The target is a signal transduction histidine kinase internal region domain-containing protein from Sphingobacterium olei.

Target sequence: MIGPILLGGQFFANRRNIILKLERETEKEDFDKRTAEANILLYKLGQYRLPTHTLFNTLTVIMYLSRNDPALARSAILLLGDIIRFYLIYNEDTYISLEQEREPLDKILKIYKLRFGEVAELLINIDEGVPATTMIPPGLLVNLAEGISKHGLLTDPSCPAELWIERLSSGALSIKSKNAIADPGAQKDNHKRGQLTRLGETIHFLHPENRVRVWIEAHVFQVEIWLHEVF

Starting minibinder sequence: MSDEVVKFSLEELEKLSPEELVVLLVFLINEIVEKDEKGDEKVDEVLDYFFEVLDPFMSPDGPKSEDFAIVYSALLRRLR

Folding the sequences together gives this model.
């Protein structure tokens, strides 16, 4: 008499637990369906340029906030939710405009500002000859901003990270960034360079002249992205 | 009538694949956004649960920290 009729929290908790156990213990077909649905979502997130590592790195920032200021952690989760929904909307678009990409870019930068305060500045300079309607691959700027954060975007308030977007004389779109790093020797991390190399391979698939260059000059980490075909 | 947040036990969470974990985390983020938009008081409970789900998998000292690193690397390879 107590079980299925009682609609309180105990009933909902027990019902959900039973459903999950049945999914684990039931037909392989149901398990395969859940796995396929998860893979489709992950594919869409990766395809539309919120890589799983960006998600987990952002979750690490949110975990820090939760331990130090739960209200800021809540704000960061809401921002991340908006970013996820943005890329799900554009999951089939090969290109979006710079104006469109600024929305999730501004949100991910806000998450890092919540963690590190006002010292977390990225100055974005777009040449007047580059219209806001210029088309780029979705997630390009968000991925770049995440890479900058890994290399110390937020280490020196007197030397903010900078990003420039300009049209080169060749007709290519150039996206450059720089940020100070505290110890160039300690920044020898093949994984960090590997993430930007993989970004280069991704955009190279779109056009053979597209590429990414990464280097360190003195104490400044620098990235340049060349995009030749836009749309 | 109590309208409790639906939760999985730690044992159930440990059996989730990396893909299922990411889906759960995204689902919980969406629940947080929806409840916040509606002014639903239960949003704090969902937030608490979200961090309970996330913490063992992000901590080096958590019960799955070593396995998580291996699984996370395998997931990244599949997505590339």
């Amino acid at each position: 008499m107590i079980g299925p009729i009682l609609l309180g929290g105990q009933f909902f908790a027990n019902r959900r637990n039973i459903i999950l156990k049945l999914e684990r213990e039931t037909e392989k077909e149901d398990f395969d369906k859940r796995t396929a649905e998860a893979n489709i979502l992950l594919y869409k997130l990766g395809q539309y340029r919120l890589p799983t590592h960006t998600l987990f790195n952002t979750l690490t920032v949110i975990m820090y906030l939760s331990r130090n200021d739960p209200a800021l952690a809540r704000s960061a989760i809401l921002l991340l939710g908006d970013i996820i929904r943005f890329y799900l909307i554009y999951n089939e678009d090969t290109y979006i405009s710079l104006e469109q990409e600024r929305e999730p870019l501004d949100k991910i930068l806000k998450i890092y500002k919540l963690r590190f305060g006002e010292v977390a500045e990225l100055l974005i300079n777009i040449d007047e000859g580059v219209p806001a309607t210029t088309m780029i691959p979705p997630g390009l700027l968000v991925n770049l901003a995440e890479g900058i954060s890994k290399h110390g975007l937020l280490t020196d308030p007197s030397c903010p990270a900078e990003l420039w977007i300009e049209r080169l004389s060749s007709g290519a779109l150039s996206i450059k960034s720089k940020n100070a790093i505290a110890d160039p020797g300690a920044q020898k991390d093949n994984h960090k360079r590997g993430q930007l190399t993989r970004l280069g391979e991704t955009i190279h698939f779109l056009h053979p002249e597209n590429r990414v260059r990464v280097w360190i000059e003195a104490h400044v980490f620098q990235v340049e992205i060349w995009l030749h075909e836009v749309f | 009538m109590s309208d409790e947040v639906v939760k999985f036990s730690l044992e159930e969470l440990e059996k989730l694949s990396p893909e299922e974990l990411v889906v759960l985390l995204v689902f919980l983020i969406n629940e947080i956004v929806e409840k916040d938009e509606k002014g639903d008081e239960k949003v704090d409970e969902v937030l608490d649960y979200f961090f309970e789900v996330l913490d063992p998998f992000m901590s080096p000292d958590g019960p799955k920290s070593e396995d998580f690193a291996i699984v996370y690397s395998a997931l990244l390879r599949r997505l590339r």

Every structure and every change in binding described here is a computed prediction, not a measurement.

Taken together, the binder mutations valine 23 to tryptophan and phenylalanine 51 to threonine are predicted to disfavor binding strongly. In the starting design, which serves as the parent, Val23 on helix 2 rests against the target's Ala38 and Leu41, while Phe51 on helix 3 lies among the target's Ile62, Met63, Ser66 and Ile77. The candidate cannot be placed reliably, so its contacts are unknown. Tryptophan may crowd a small site, and threonine may leave a large one underfilled.

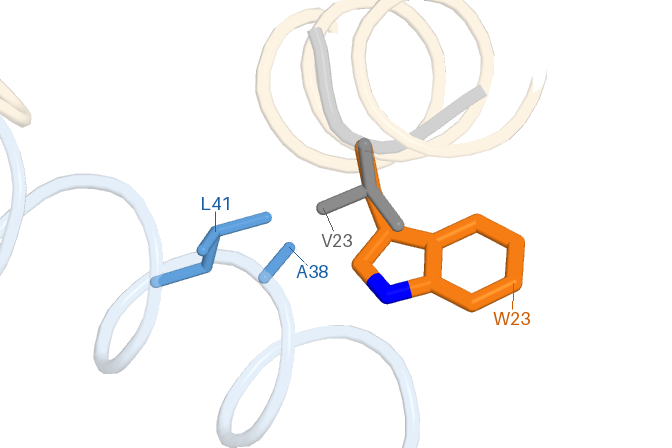
Valine 23 to tryptophan, laid onto the parent's pose near target Ala38 and Leu41, with the old side chain gray, the new one orange and target residues blue. Dashes in these pictures mark polar contacts in a single prediction; the text counts only contacts that most of the models share.

If isoleucine 29 is changed to threonine and aspartate 55 to glutamate, the binder is expected to bind worse. Ile29 on helix 2 packs against the target's Ile77 and Leu80, which the smaller, more polar threonine only grazes. On helix 3, Glu55 keeps the charge of aspartate but loses its salt bridge to the target's Arg67 and most of its contact with Met63. Either loss could account for the decline.

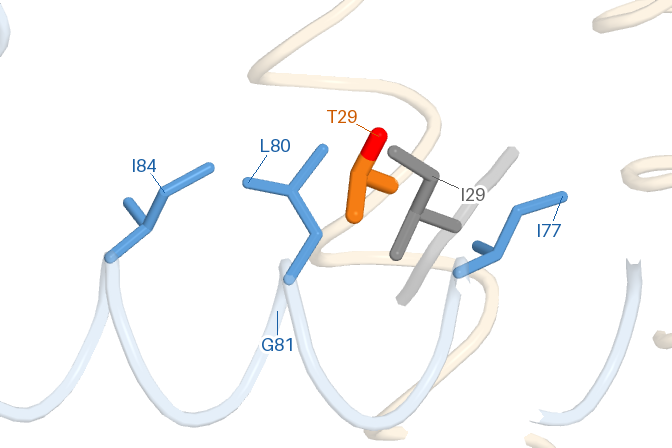
Isoleucine 29 to threonine, with target Ile77, Leu80, Gly81 and Ile84.

The variant carrying valine 22 to isoleucine and phenylalanine 51 to histidine binds less well in the prediction. On helix 2, Ile22 retains contact with the target's Leu42 but not Phe56. His51 forms a hydrogen bond to the target's Ser66 while giving up Ile62, Met63 and Ile77. One polar bond is probably poor compensation for that much nonpolar packing.

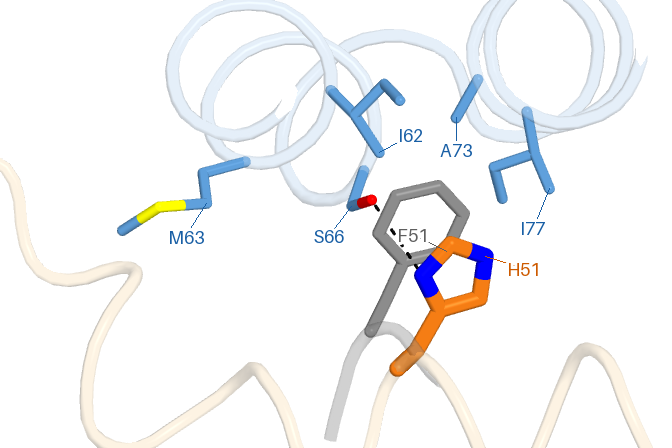
Phenylalanine 51 to histidine, with target Ile62, Met63, Ser66, Ala73 and Ile77.

For aspartate 36 to glutamate with leucine 47 to isoleucine, the computed verdict is improved binding. Glu36 on helix 2 preserves the salt bridge to the target's Arg74 and the packing against Leu78, and Ile47 on helix 3 lies against Arg74 as leucine did. These unchanged partners do not explain the gain, although the binder shifts and brings its Leu75 onto the target's Leu42. This candidate becomes the parent.

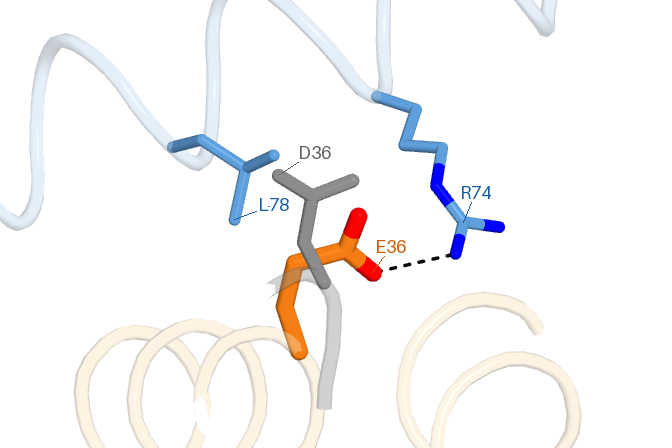
Aspartate 36 to glutamate, with target Arg74 and Leu78.

The binder with leucine 54 to isoleucine and leucine 76 to tyrosine is predicted to underperform the parent. Leu54 on helix 3 touches the target's Leu59 and Met63, but isoleucine, which branches closer to the backbone, reaches only Met63. Tyr76 on helix 4 gains a hydrogen bond to the target's Arg198, where leucine had no stable partner. Meanwhile the binder's Asn30 and Glu34 lose their bonds to the target's Arg85, so the losses seem to outweigh the gains.

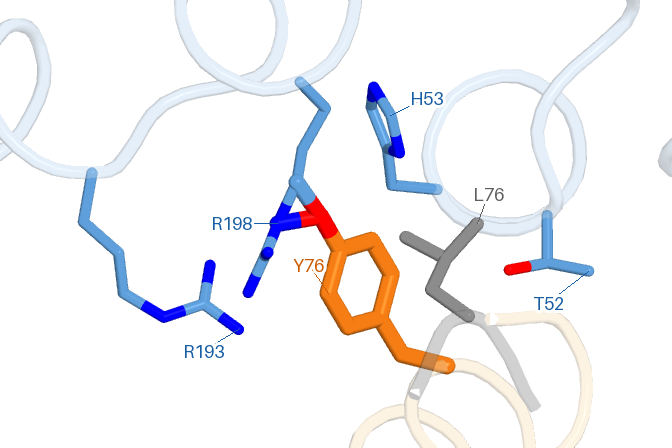
Leucine 76 to tyrosine, with the parent laid onto the new pose, near target Thr52, His53, Arg193 and Arg198.

If glutamate 37 to glutamine and leucine 75 to lysine are engineered into the binder, the target is expected to find it an essentially unchanged partner. Glu37 on helix 2 pairs with the target's Arg85 but also sits near the negative Asp82. Neutral glutamine removes both attraction and repulsion, which may roughly cancel. Lys75 on helix 4 gives up leucine's contact with the target's Leu42, suggesting that this contact is dispensable. The parent is retained.

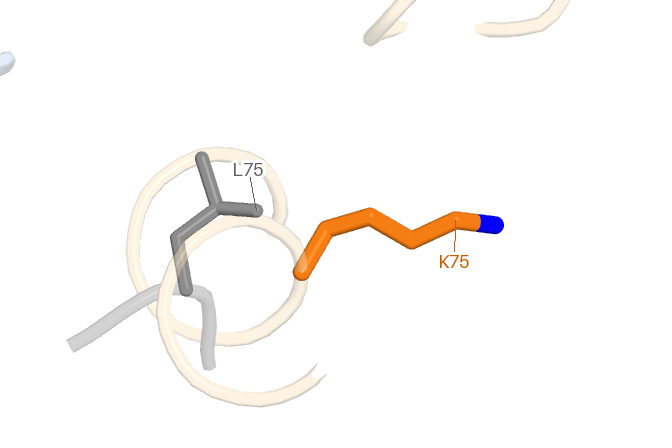
Leucine 75 to lysine, with the parent laid onto the new pose and no target residue near enough to draw.

As a pair, phenylalanine 51 to histidine and alanine 69 to glutamine appear in the prediction to disfavor binding strongly. His51 keeps the target's Ser66 but loses Ile77, and this time forms no hydrogen bond. Gln69 on helix 4 loses only alanine's faint contact with the target's Thr52. Histidine has now accompanied a decline with different partner mutations, which suggests that position 51 needs a more hydrophobic ring.

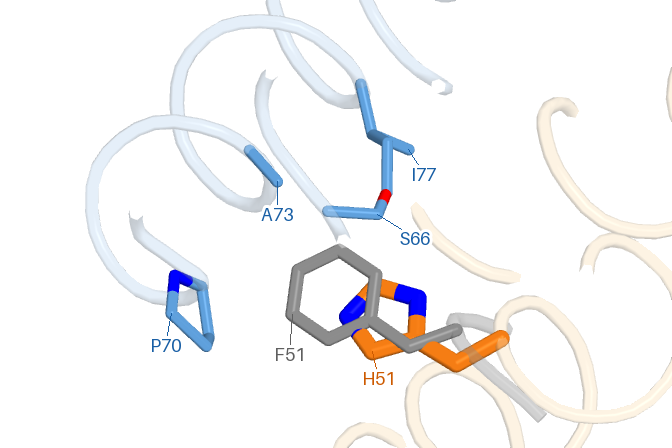
Phenylalanine 51 to histidine, with target Ser66, Pro70, Ala73 and Ile77.

If phenylalanine 57 is changed to valine and methionine 58 to histidine, the modelled binder will probably bind worse, though the result is uncertain. Both lie in the loop after helix 3. Phe57 has no stable target contact, and valine only brushes the target's Phe56. Flexible Met58 spreads across the target's Phe56, Leu59, Thr60 and Met63, whereas the stiffer, more polar histidine misses Leu59, a plausible cost.

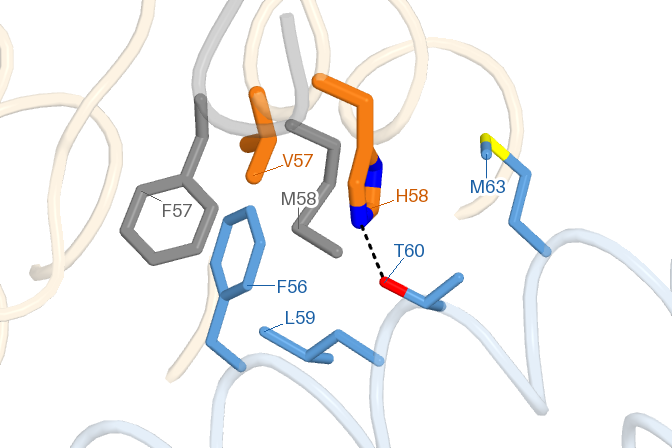
Methionine 58 to histidine and phenylalanine 57 to valine, with target Phe56, Leu59, Thr60 and Met63.

The variant with leucine 25 to glutamine and glutamate 34 to methionine, both on helix 2, is predicted to bind far worse. Position 25 only skims the target's Leu59 before and after, although glutamine could disturb the binder's own packing. Met34 cannot reproduce glutamate's salt bridge to the target's Arg85, and the binder's Asn30 also loses its hydrogen bond there. That arginine is thus left without either partner.

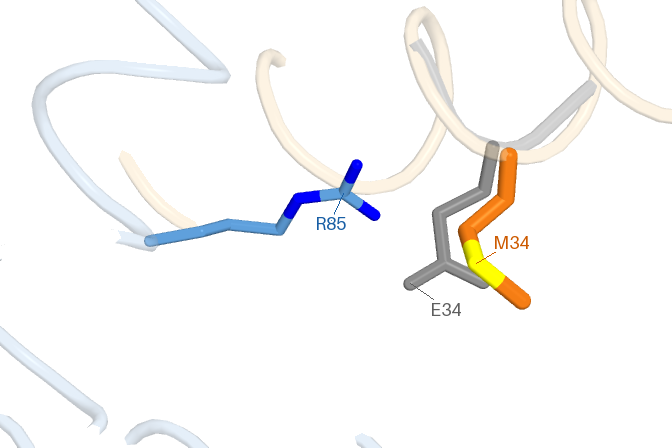
Glutamate 34 to methionine, with the parent laid onto the new pose, near target Arg85.

With glutamate 31 to alanine and leucine 54 to phenylalanine, computed binding is greatly weakened. Position 31 on helix 2 has no lasting target contact in either form. Phe54 keeps the target's Met63 but loses Leu59, as does the binder's Met58, and the bonds from Asn30 and Glu34 to the target's Arg85 break. The ring may be too bulky for the space that leucine fills.

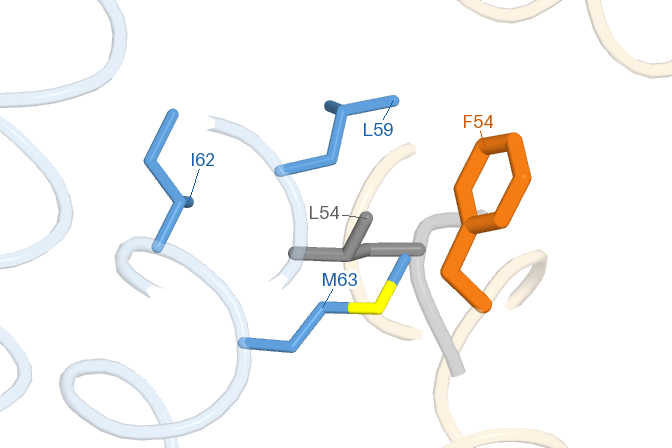
Leucine 54 to phenylalanine, with target Leu59, Ile62 and Met63.

The binder with valine 26 to threonine and phenylalanine 51 to arginine falls far short of the parent in the prediction. Val26 on helix 2 lightly touches the target's Leu45 and Ile84, and Phe51 packs against Ser66 and Ile77. No reliable arrangement emerges for the candidate. Both mutations bring polar groups to largely nonpolar surfaces, and burying arginine's charge is likely to be especially costly.

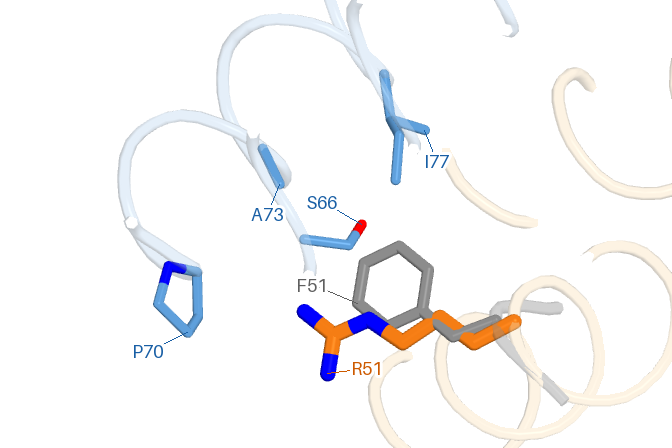
Phenylalanine 51 to arginine, with target Ser66, Pro70, Ala73 and Ile77.

If leucine 54 to histidine and leucine 75 to tyrosine are introduced, the target is expected to find the binder a much looser partner. His54 still meets the target's Leu59 and Met63, but the binder's Met58 slips off Leu59. Tyr75 retains only a trace of the contact with the target's Leu42. Since that contact was lost earlier without evident harm, suspicion falls on the polar ring at position 54.

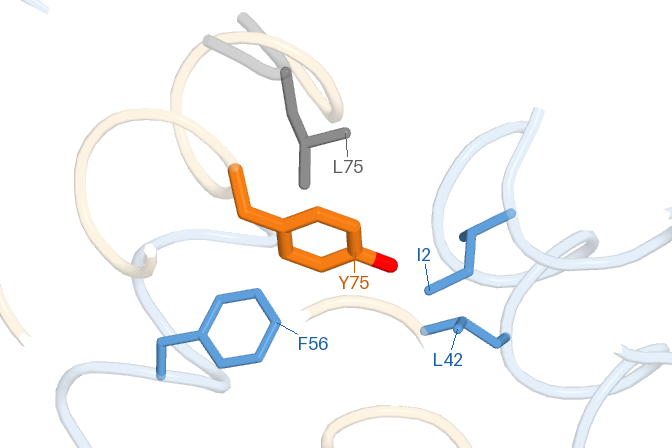
Leucine 75 to tyrosine, with the parent laid onto the new pose, near target Ile2, Leu42 and Phe56.

Taken together, phenylalanine 27 to leucine and asparagine 30 to leucine, both on helix 2, are predicted to favor binding. Leu27 gives up phenylalanine's contact with the target's Ile19. Leu30 replaces a hydrogen bond to the target's Arg85 with packing against Ile84 and Arg85, whose long side chain offers nonpolar surface. The binder's Glu34 also loses its salt bridge to Arg85, so packing may substitute for polar bonds here, though neither mutation is tested alone. This candidate becomes the parent.

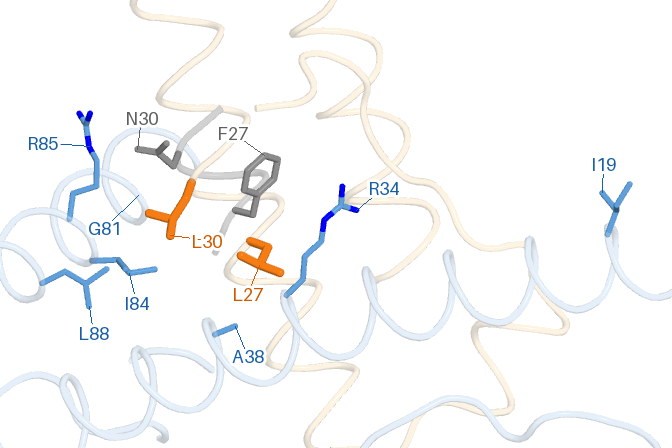
Asparagine 30 to leucine and phenylalanine 27 to leucine, with target Ile19, Arg34, Ala38, Gly81, Ile84, Arg85 and Leu88.

If glutamate 20 is changed to tyrosine and phenylalanine 51 to aspartate, the binder is expected to bind far worse. On helix 2, position 20 leaves the target's Phe31 for Thr35 and Asn39, hydrogen bonding to the latter. Asp51 forms a salt bridge with the target's Arg67 but abandons Ile62, Met63, Ser66 and Ile77. Again, new polar bonds seem unable to repay the loss of this hydrophobic patch.

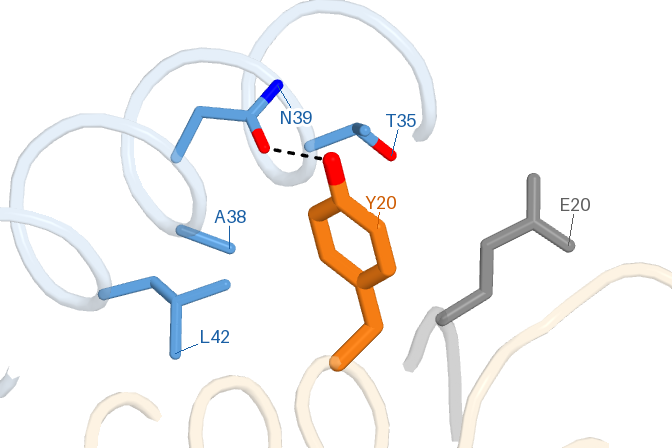
Glutamate 20 to tyrosine, with the parent laid onto the new pose, near target Thr35, Ala38, Asn39 and Leu42.

The variant with glutamate 20 to valine and isoleucine 47 to tryptophan has weaker predicted binding. Val20 trades the target's Phe31 for Ala38, and Trp47 extends beyond Arg74 to Ile77 and Leu78. However, the binder's Ile32 loses the target's Ile77, Phe50 loses Leu59, and Val22 loses Leu42. The large ring may win its contacts by displacing neighbors that already fit.

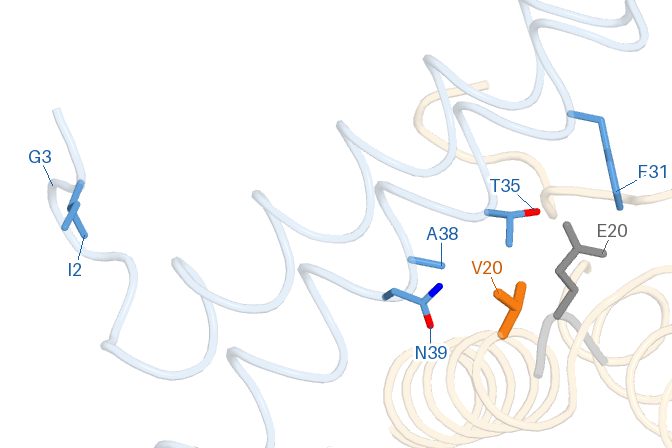
Glutamate 20 to valine, with target Ile2, Gly3, Phe31, Thr35, Ala38 and Asn39.

For glutamate 36 to leucine with leucine 79 to alanine, the prediction is greatly weakened binding. Leu36 keeps the target's Leu78 but cannot form a salt bridge with Arg74. On helix 4, position 79 moves from the target's Thr52 to Tyr43, while the binder's Val22 and Val26 lose the target's Phe56 and Ile84. Removing a charge pair and shrinking a packing residue may each help to unseat the binder.

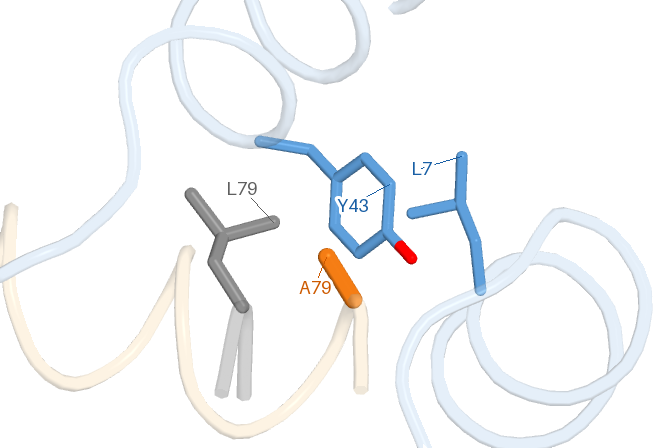
Leucine 79 to alanine, with the parent laid onto the new pose, near target Leu7 and Tyr43.

The binder with valine 26 to proline and phenylalanine 68 to valine is predicted to trail the parent. Position 26 exchanges the target's Ile84 for Leu42 and Leu45, and the binder's Val22 loses its hold on Leu42 and Phe56. Proline lacks the backbone hydrogen that a helix needs and may distort helix 2. On helix 4, Val68 scarcely reaches the target's Phe56, against which phenylalanine packs.

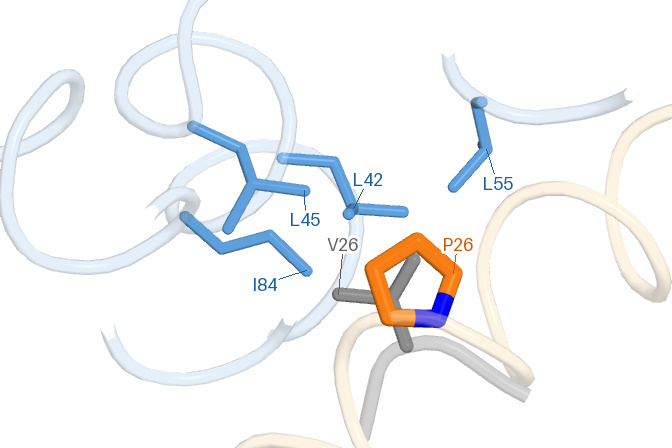
Valine 26 to proline, with target Leu42, Leu45, Leu55 and Ile84.

The best design overall carries phenylalanine 27 to leucine, asparagine 30 to leucine, aspartate 36 to glutamate and leucine 47 to isoleucine. Its interface is modelled with confidence, and it is predicted to bind far better than the starting design.

Final sequence: MSDEVVKFSLEELEKLSPEELVVLLVLLILEIVEKEEKGDEKVDEVIDYFFEVLDPFMSPDGPKSEDFAIVYSALLRRLR

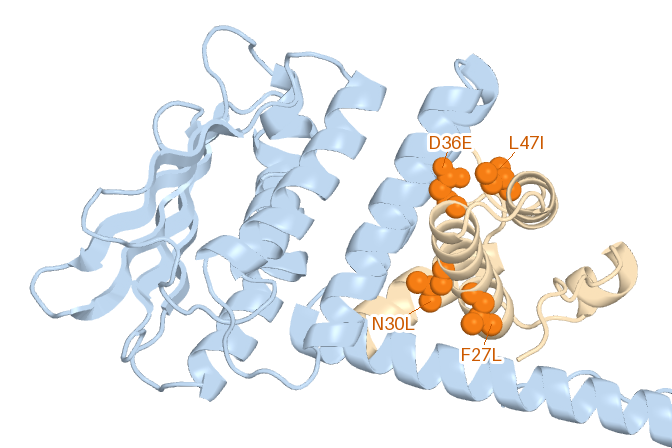
The final complex, with the target pale blue, the binder pale orange and side chains that differ from the start shown as orange spheres.

The predictions favor a binder that covers this target's helical face with well-fitted hydrophobic side chains. On helix 2, small aliphatic residues at 22, 23 and 26 meet the target's Leu42, Phe56, Ala38 and Ile84, while Ile29, Leu30, Ile32 and Val33 cover the stretch from Ile77 to Arg85. Helix 3 and its loop supply Phe50, Phe51, Leu54 and Met58 to the target's surface around Leu59, Ile62, Met63 and Ile77. On helix 4, aromatic Phe68 and Tyr72 meet the target's Phe56. Acidic residues at binder positions 36 and 44 pair with the target's Arg74, and Asp55 with Arg67, whereas positions 37 and 75 appear more tolerant.

Because mutations come in pairs, individual preferences remain inferences. The most consistent are for phenylalanine at 51 and leucine at 54, where every replacement accompanies weaker predicted binding. The predictions also argue against polar groups on the hydrophobic patches, bulky rings where smaller residues already fit, proline within helix 2, and new polar bonds gained at the expense of established packing.